The target is a ribosomal L7Ae/L30e/S12e/Gadd45 family protein from Tepidibacter.

Target sequence: MDLQSLRNEKKVIGTKQAIRALKENKAKVVFIAQDAEKHVTKHVEELSKQNNVDIIYVDFMEELGRSCNIQVGAAIVAVLK

Starting nanobody, numbered sequentially along the chain: EVQLLESGGGLVQAGDSLRLSCAASGRTLSIASMGWFRQAPGKEREFVAAINLKDDTTYYADSVKGRFTISRDNAKNTVYLQMNSLKPEDTAIYYCAAGRRYFVSGYSLESKYDYWGQGTQVTVSS

Predicted starting complex, target first:
Amino acid sequence: MDLQSLRNEKKVIGTKQAIRALKENKAKVVFIAQDAEKHVTKHVEELSKQNNVDIIYVDFMEELGRSCNIQVGAAIVAVLK
Amino acid sequence: EVQLLESGGGLVQAGDSLRLSCAASGRTLSIASMGWFRQAPGKEREFVAAINLKDDTTYYADSVKGRFTISRDNAKNTVYLQMNSLKPEDTAIYYCAAGRRYFVSGYSLESKYDYWGQGTQVTVSS
């Protein structure tokens, strides 16, 4: 799954929504922007590994936000099953 | 854009060792994993080894476990494949792959890697 296909995927945007999706076993894969604050993304990384969910890194929050067709940057996006 | 450059291939005898290198250059900020695949003449390309760069978690194909070791340079986006106790069946073109995915699963699937090198030939004679 690449960044271009993310626009058409069922997804949630944001750290809290991603954590919830991971805890509920609803996440297929998680995108994390490399320029996001590490303390913001660290728990999502740990939870993804614990829940057997791959992580896809992108360079910038702006890039990730644009791929979700929003006008602000996104630190984390979880793609749903 | 990311470019991958393999080196270290060659002709060796069965039982010998060889070390392959793969250097990633370009926009490498989001490279989260690197790996090695190989293709013998007339066969499909198969998984050899992979490493997650964030924590050095490694995976190996069963056919190379105990003989091959994937590792990386801490300061650089360079990975190595140390190949010990080489056999004629290890003869193949070895391809470096890299991607933005941290693998928990699916590391053996070519489609999960974003960037590929041109390959380096390893030939093991009996």

All structures are computed, as is every verdict on whether a change strengthens, weakens or preserves binding; nothing is measured.

Step 1 puts arginine in place of Tyr102 in the binder's CDR3, and predicted binding is greatly reduced. The tyrosine rests against target Lys49 and Ile55 and forms a backbone-to-backbone hydrogen bond with Ile55. Arginine yields no reliable pose, perhaps because a flexible cation is a poor replacement for the ring.

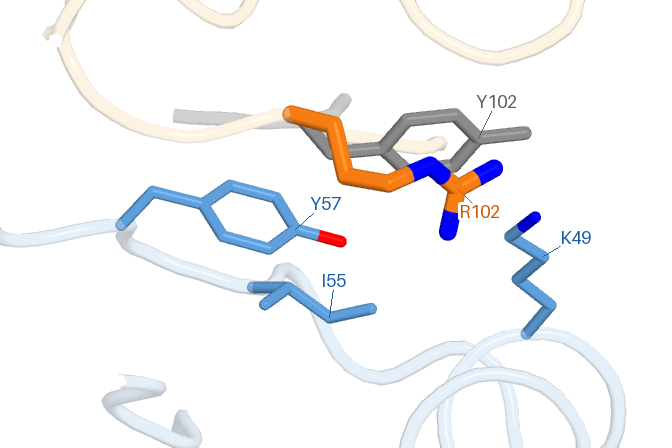
Arginine (orange) in place of binder Tyr102 (gray), overlaid on the baseline pose, with target Lys49, Ile55 and Tyr57 in blue. Here and below, any dashes link polar atoms that lie close in one sampled model; the text goes by what most predictions agree on, which may be fewer bonds.

Step 2, valine in place of Tyr102, is strongly disfavored by the calculation. The binder's placement becomes uncertain, suggesting that a small hydrophobic group cannot supply the tyrosine's packing.

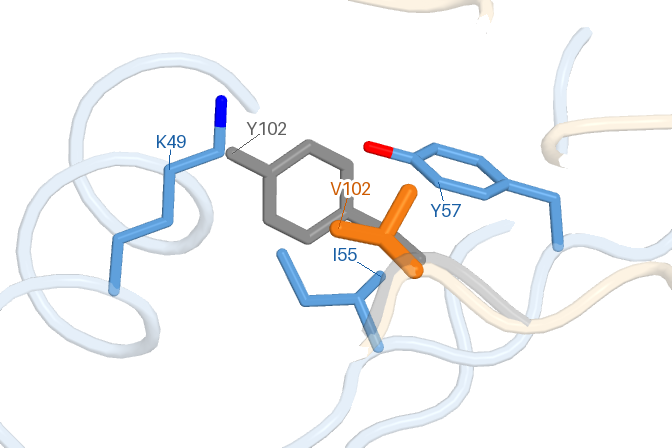
Valine in place of binder Tyr102, with target Lys49, Ile55 and Tyr57.

With lysine in place of Tyr102 in step 3, the modelled interface deteriorates sharply. No dependable pose emerges; like arginine, lysine would bring positive charge close to target Lys49.

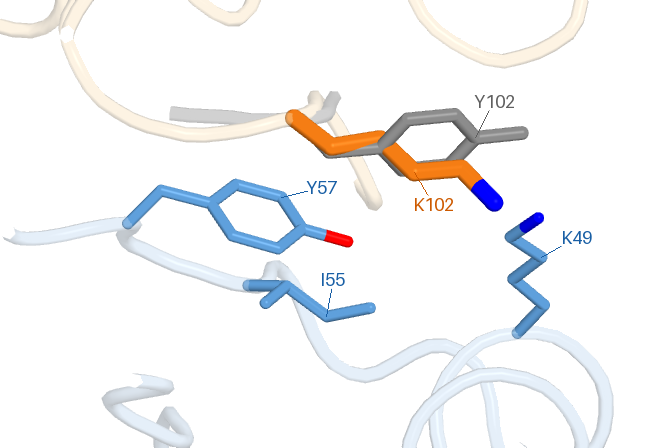
Lysine in place of binder Tyr102, overlaid on the baseline pose, with target Lys49, Ile55 and Tyr57.

Step 4 combines lysine in place of Asp55, in CDR2, with aspartate in place of Tyr102. The variant is expected to be a much weaker binder and cannot be placed with confidence. It gives up both the ring and the acid that pairs with target Lys49, and either loss could be responsible.

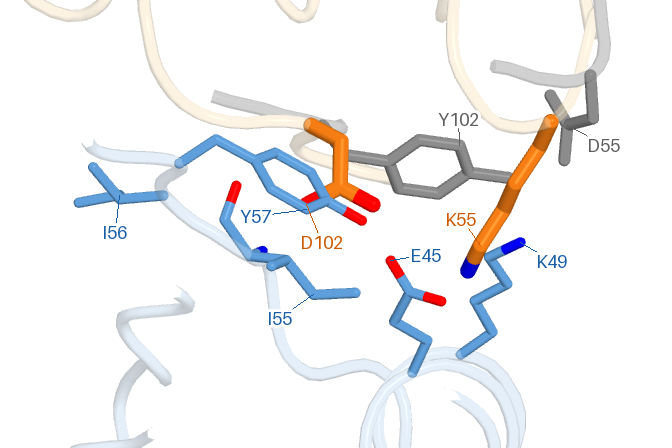
Binder Asp102 and Lys55 substitutions, overlaid on the baseline pose, with target Glu45, Lys49 and Ile55.

Step 5 tries lysine in place of Arg101 and phenylalanine in place of Tyr102, and predicted binding falls steeply. Arg101 lies against target Asp54 and Ile56 and forms a salt bridge with Asp54. Although charge and aromaticity are preserved, the pose is unreliable, and the two effects cannot be separated.

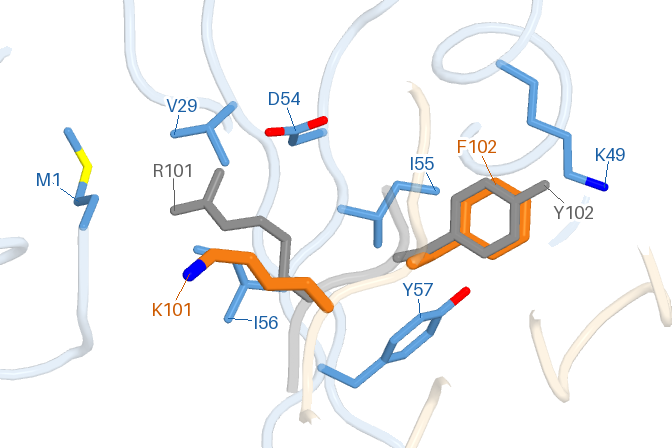
Binder Phe102 and Lys101 substitutions, with target Lys49, Asp54, Ile55 and Ile56.

In step 6, arginine in place of Leu29, in CDR1, improves predicted binding. Both residues touch target Asp59 and hydrogen-bond to target Gln34 through their backbone. The unchanged contacts do not explain the gain, though a positive charge may suit the nearby acid. This variant becomes the baseline.

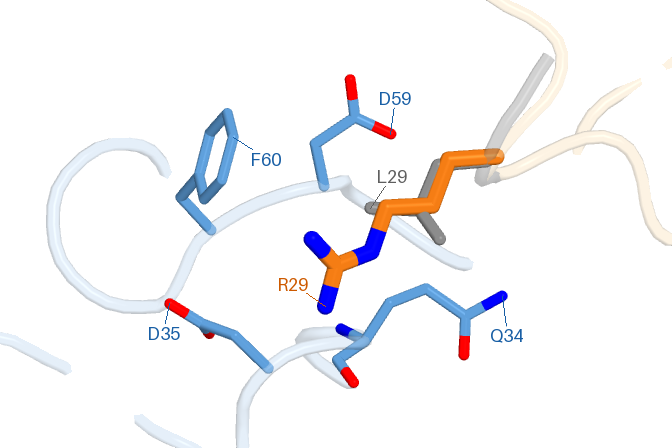
Arginine in place of binder Leu29, with target Gln34, Asp35 and Asp59.

Step 7 puts leucine in place of Phe103, in CDR3, and the calculation strongly disfavors it. Either side chain only grazes target Asp54. Binder Lys112 gains a salt bridge to that residue, while binder Arg27 and Ser30 lose their salt bridge and hydrogen bonds to target Asp59. The phenylalanine may act indirectly, by supporting the loop's shape.

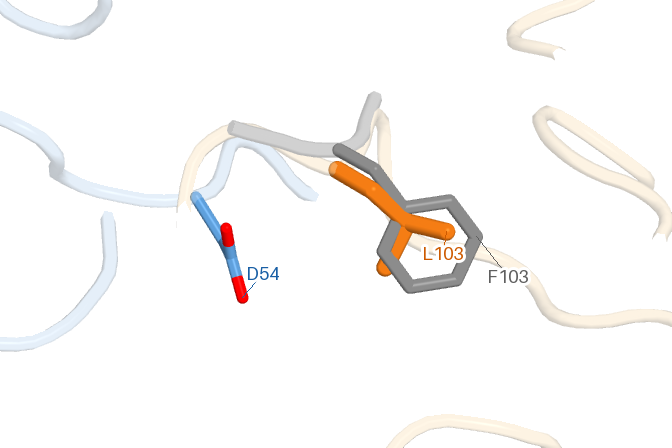
Leucine in place of binder Phe103, with target Asp54.

Step 8 pairs lysine in place of Asp55 with isoleucine in place of Val104, and predicted binding is greatly reduced. Binder position 55 loses its salt bridge to target Lys49 and finds no lasting partner. Isoleucine keeps valine's contacts with target Asn52 and Asp54 and also touches Lys49. Target Asp54 gains a salt bridge from binder Lys112 but loses its hydrogen bond to the Ser105 backbone. The charge reversal is a plausible cause, but is not isolated.

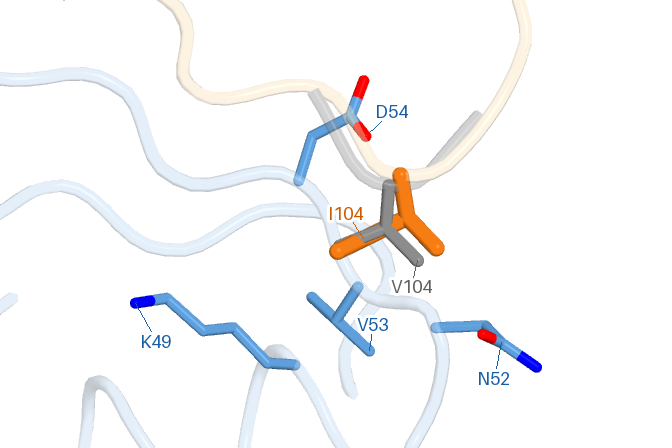
Isoleucine in place of binder Val104, with target Lys49, Asn52 and Asp54.

With tryptophan in place of Tyr102, step 9 is expected to give a much weaker binder. The larger ring keeps the contact with target Lys49 and adds packing against Glu45, Ile55 and Tyr57, while the backbone bond to Ile55 survives. These contacts do not account for the loss; touching more residues need not mean fitting better.

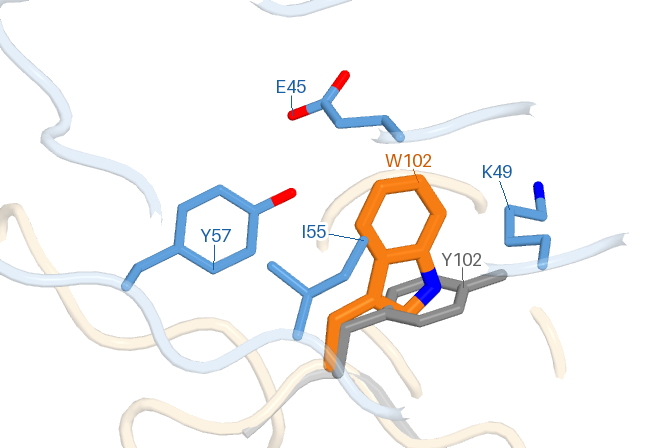
Tryptophan in place of binder Tyr102, with target Glu45, Lys49, Ile55 and Tyr57.

Step 10 introduces tyrosine in place of Arg101 and arginine in place of Lys112, both in CDR3, and the modelled interface improves. Tyr101 gives up the salt bridge to target Asp54, but adds packing against Val29 and a hydrogen bond to the Met1 backbone. Arg112 now pairs with Asp54, where the lysine had no persistent contact.

Elsewhere, binder Arg100, Tyr102 and Ser105 gain contacts with target Asp2, Tyr57 and Asn52, respectively, while binder Arg27 and Arg29 lose theirs around target Asp59 and Gln34. The pair may work by covering a hydrophobic patch while keeping Asp54 paired, though neither substitution can be credited alone. Both enter the baseline.

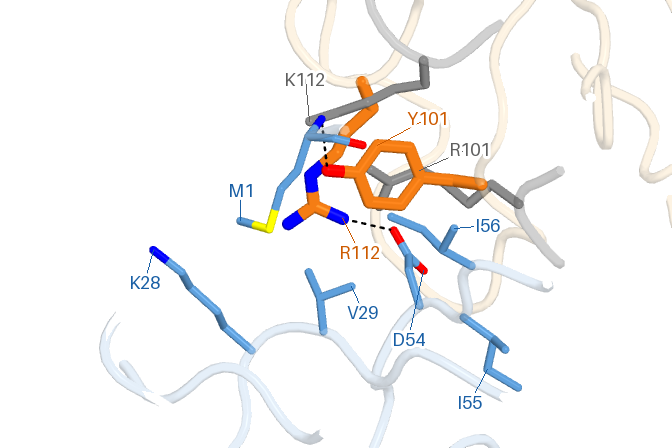
Binder Tyr101 and Arg112 substitutions, with target Met1, Val29, Asp54 and Ile56.

In step 11, phenylalanine in place of Tyr102 sharply reduces predicted binding. Contacts with target Lys49, Ile55 and Tyr57 all persist, and only the packing of binder Ser105 against target Asn52 is lost. The hydroxyl appears to matter, for reasons the contacts do not reveal.

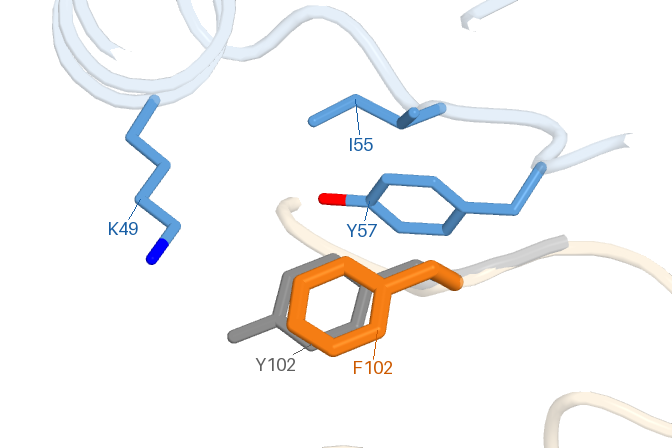
Phenylalanine in place of binder Tyr102, with target Lys49, Ile55 and Tyr57.

Step 12, asparagine in place of Val104, is favored by the calculation. Asparagine still lies against target Lys49 and Asn52 and keeps the backbone bond to Asp54, but trades packing on Val53 for a hydrogen bond to its backbone. A small amide seems to suit this exposed main chain, even though binder Tyr102 loses contact with target Lys49. Asn104 is carried forward.

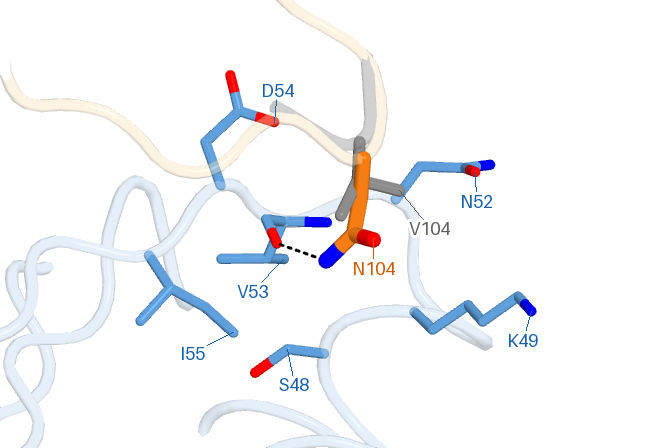
Asparagine in place of binder Val104, with target Lys49, Asn52, Val53 and Asp54.

Step 13 tries serine in place of Arg29 with tyrosine in place of Asn104, and the modelled interface deteriorates severely. Arg29 only brushes target Asp59 in the baseline, whereas Asn104 bonds to target Val53. The variant has no trustworthy pose; crowding at position 104 is plausible, but the serine may contribute.

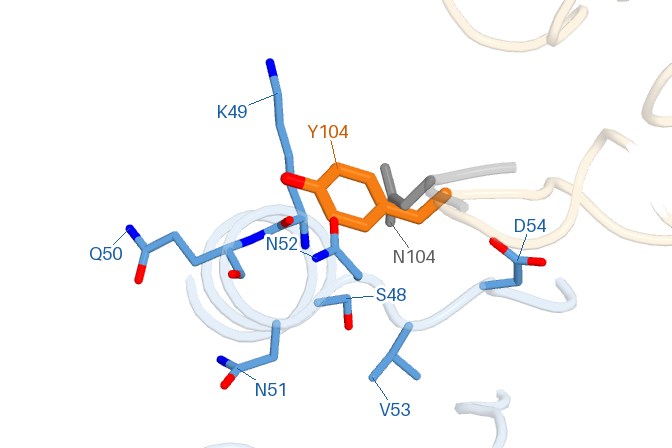
Tyrosine in place of binder Asn104, overlaid on the baseline pose, with target Lys49, Asn52 and Val53.

Step 14 repeats leucine in place of Phe103 on the current baseline, and predicted binding is again greatly reduced. Contact with target Asp54 stays marginal, and binder Arg112 even gains packing against it. This again suggests a structural role for the ring.

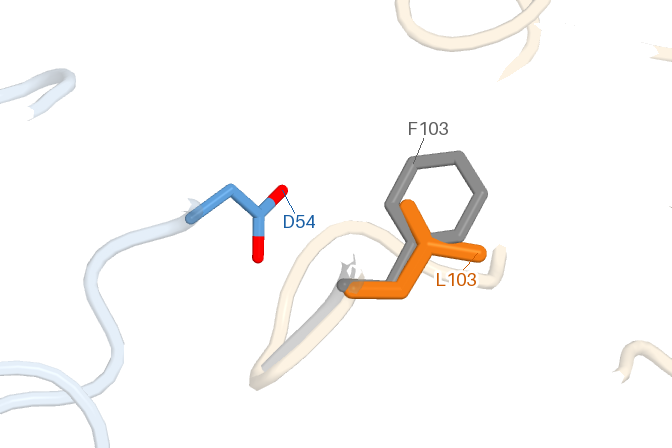
Leucine in place of binder Phe103, beside target Asp54.

Tryptophan in place of Asn104, in step 15, is heavily disfavored by the calculation. No convincing pose remains. The bulky indole probably cannot fit against target Lys49 and Asn52 while reproducing the amide's bond to Val53.

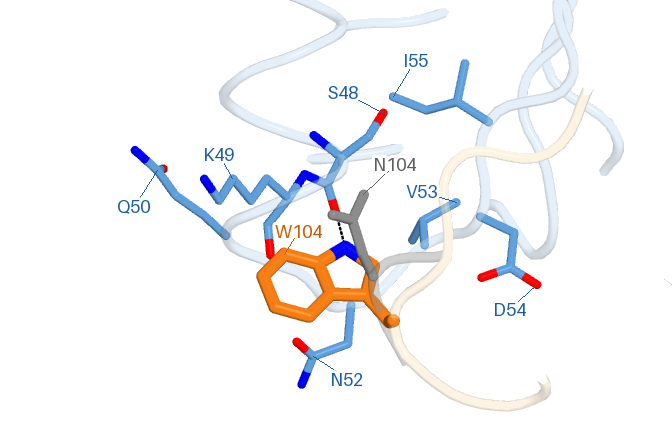
Tryptophan in place of binder Asn104, with target Lys49, Asn52 and Val53.

Step 16 combines methionine in place of Tyr101 with alanine in place of Asn104, and a far weaker binder is expected. The side chains that hydrogen-bond to the backbone of target Met1 and Val53 are both gone, and the pose is uncertain. Their separate contributions are unknown.

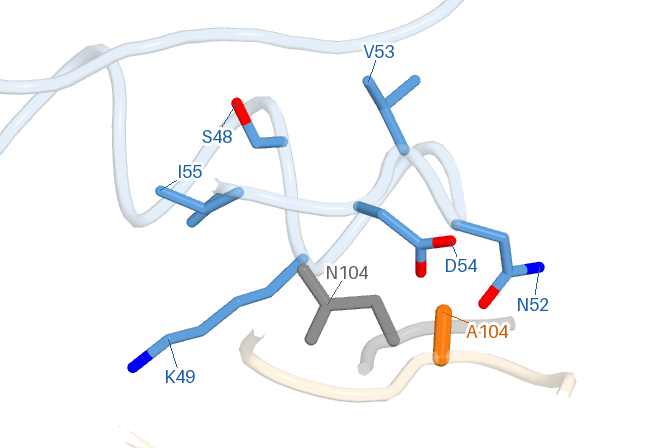
Alanine in place of binder Asn104, with target Lys49, Asn52 and Val53.

The best design comes from step 12 and carries Arg29, Tyr101, Asn104 and Arg112. Its predicted binding is greatly improved over the start, and its interface is modelled with confidence.

Final sequence: EVQLLESGGGLVQAGDSLRLSCAASGRTRSIASMGWFRQAPGKEREFVAAINLKDDTTYYADSVKGRFTISRDNAKNTVYLQMNSLKPEDTAIYYCAAGRYYFNSGYSLESRYDYWGQGTQVTVSS

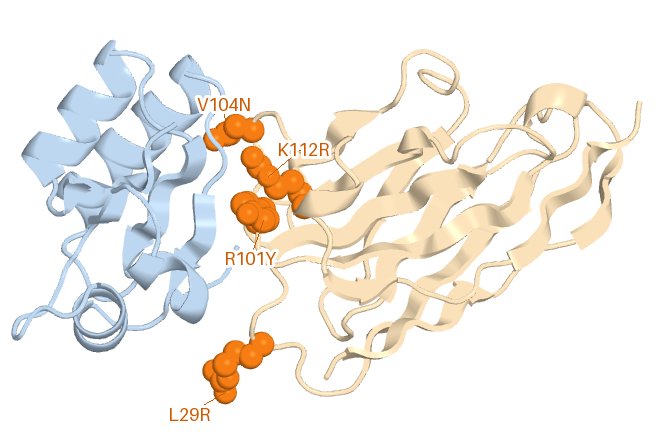
The final complex, with the target pale blue, the binder pale orange and side chains that differ from the start as orange spheres.

The predictions favor a binder whose CDR3 follows the target from Asn52 to Tyr57. Binder position 102 calls for tyrosine, which pairs backbones with target Ile55 and packs against Ile55 and Tyr57. At position 104, a small amide that bonds to the target's Val53 backbone is preferred. Tyrosine at 101 and arginine at 112 are favored together, the ring covering target Val29 and Ile56 and the cation pairing with Asp54. The backbones of binder residues 104 to 106 also hold Asp54, while binder Arg100 pairs with target Asp2 and binder Lys54 rests on target Tyr57. Arginine is favored over leucine at binder position 29, although it ends up with little direct contact.

The calculations argue against replacing binder Tyr102, even with another aromatic, against leucine at 103 despite that position's slight contact, and against bulky rings at 104. Lysine at binder position 55 also looks unfavorable, though it appears only alongside other substitutions.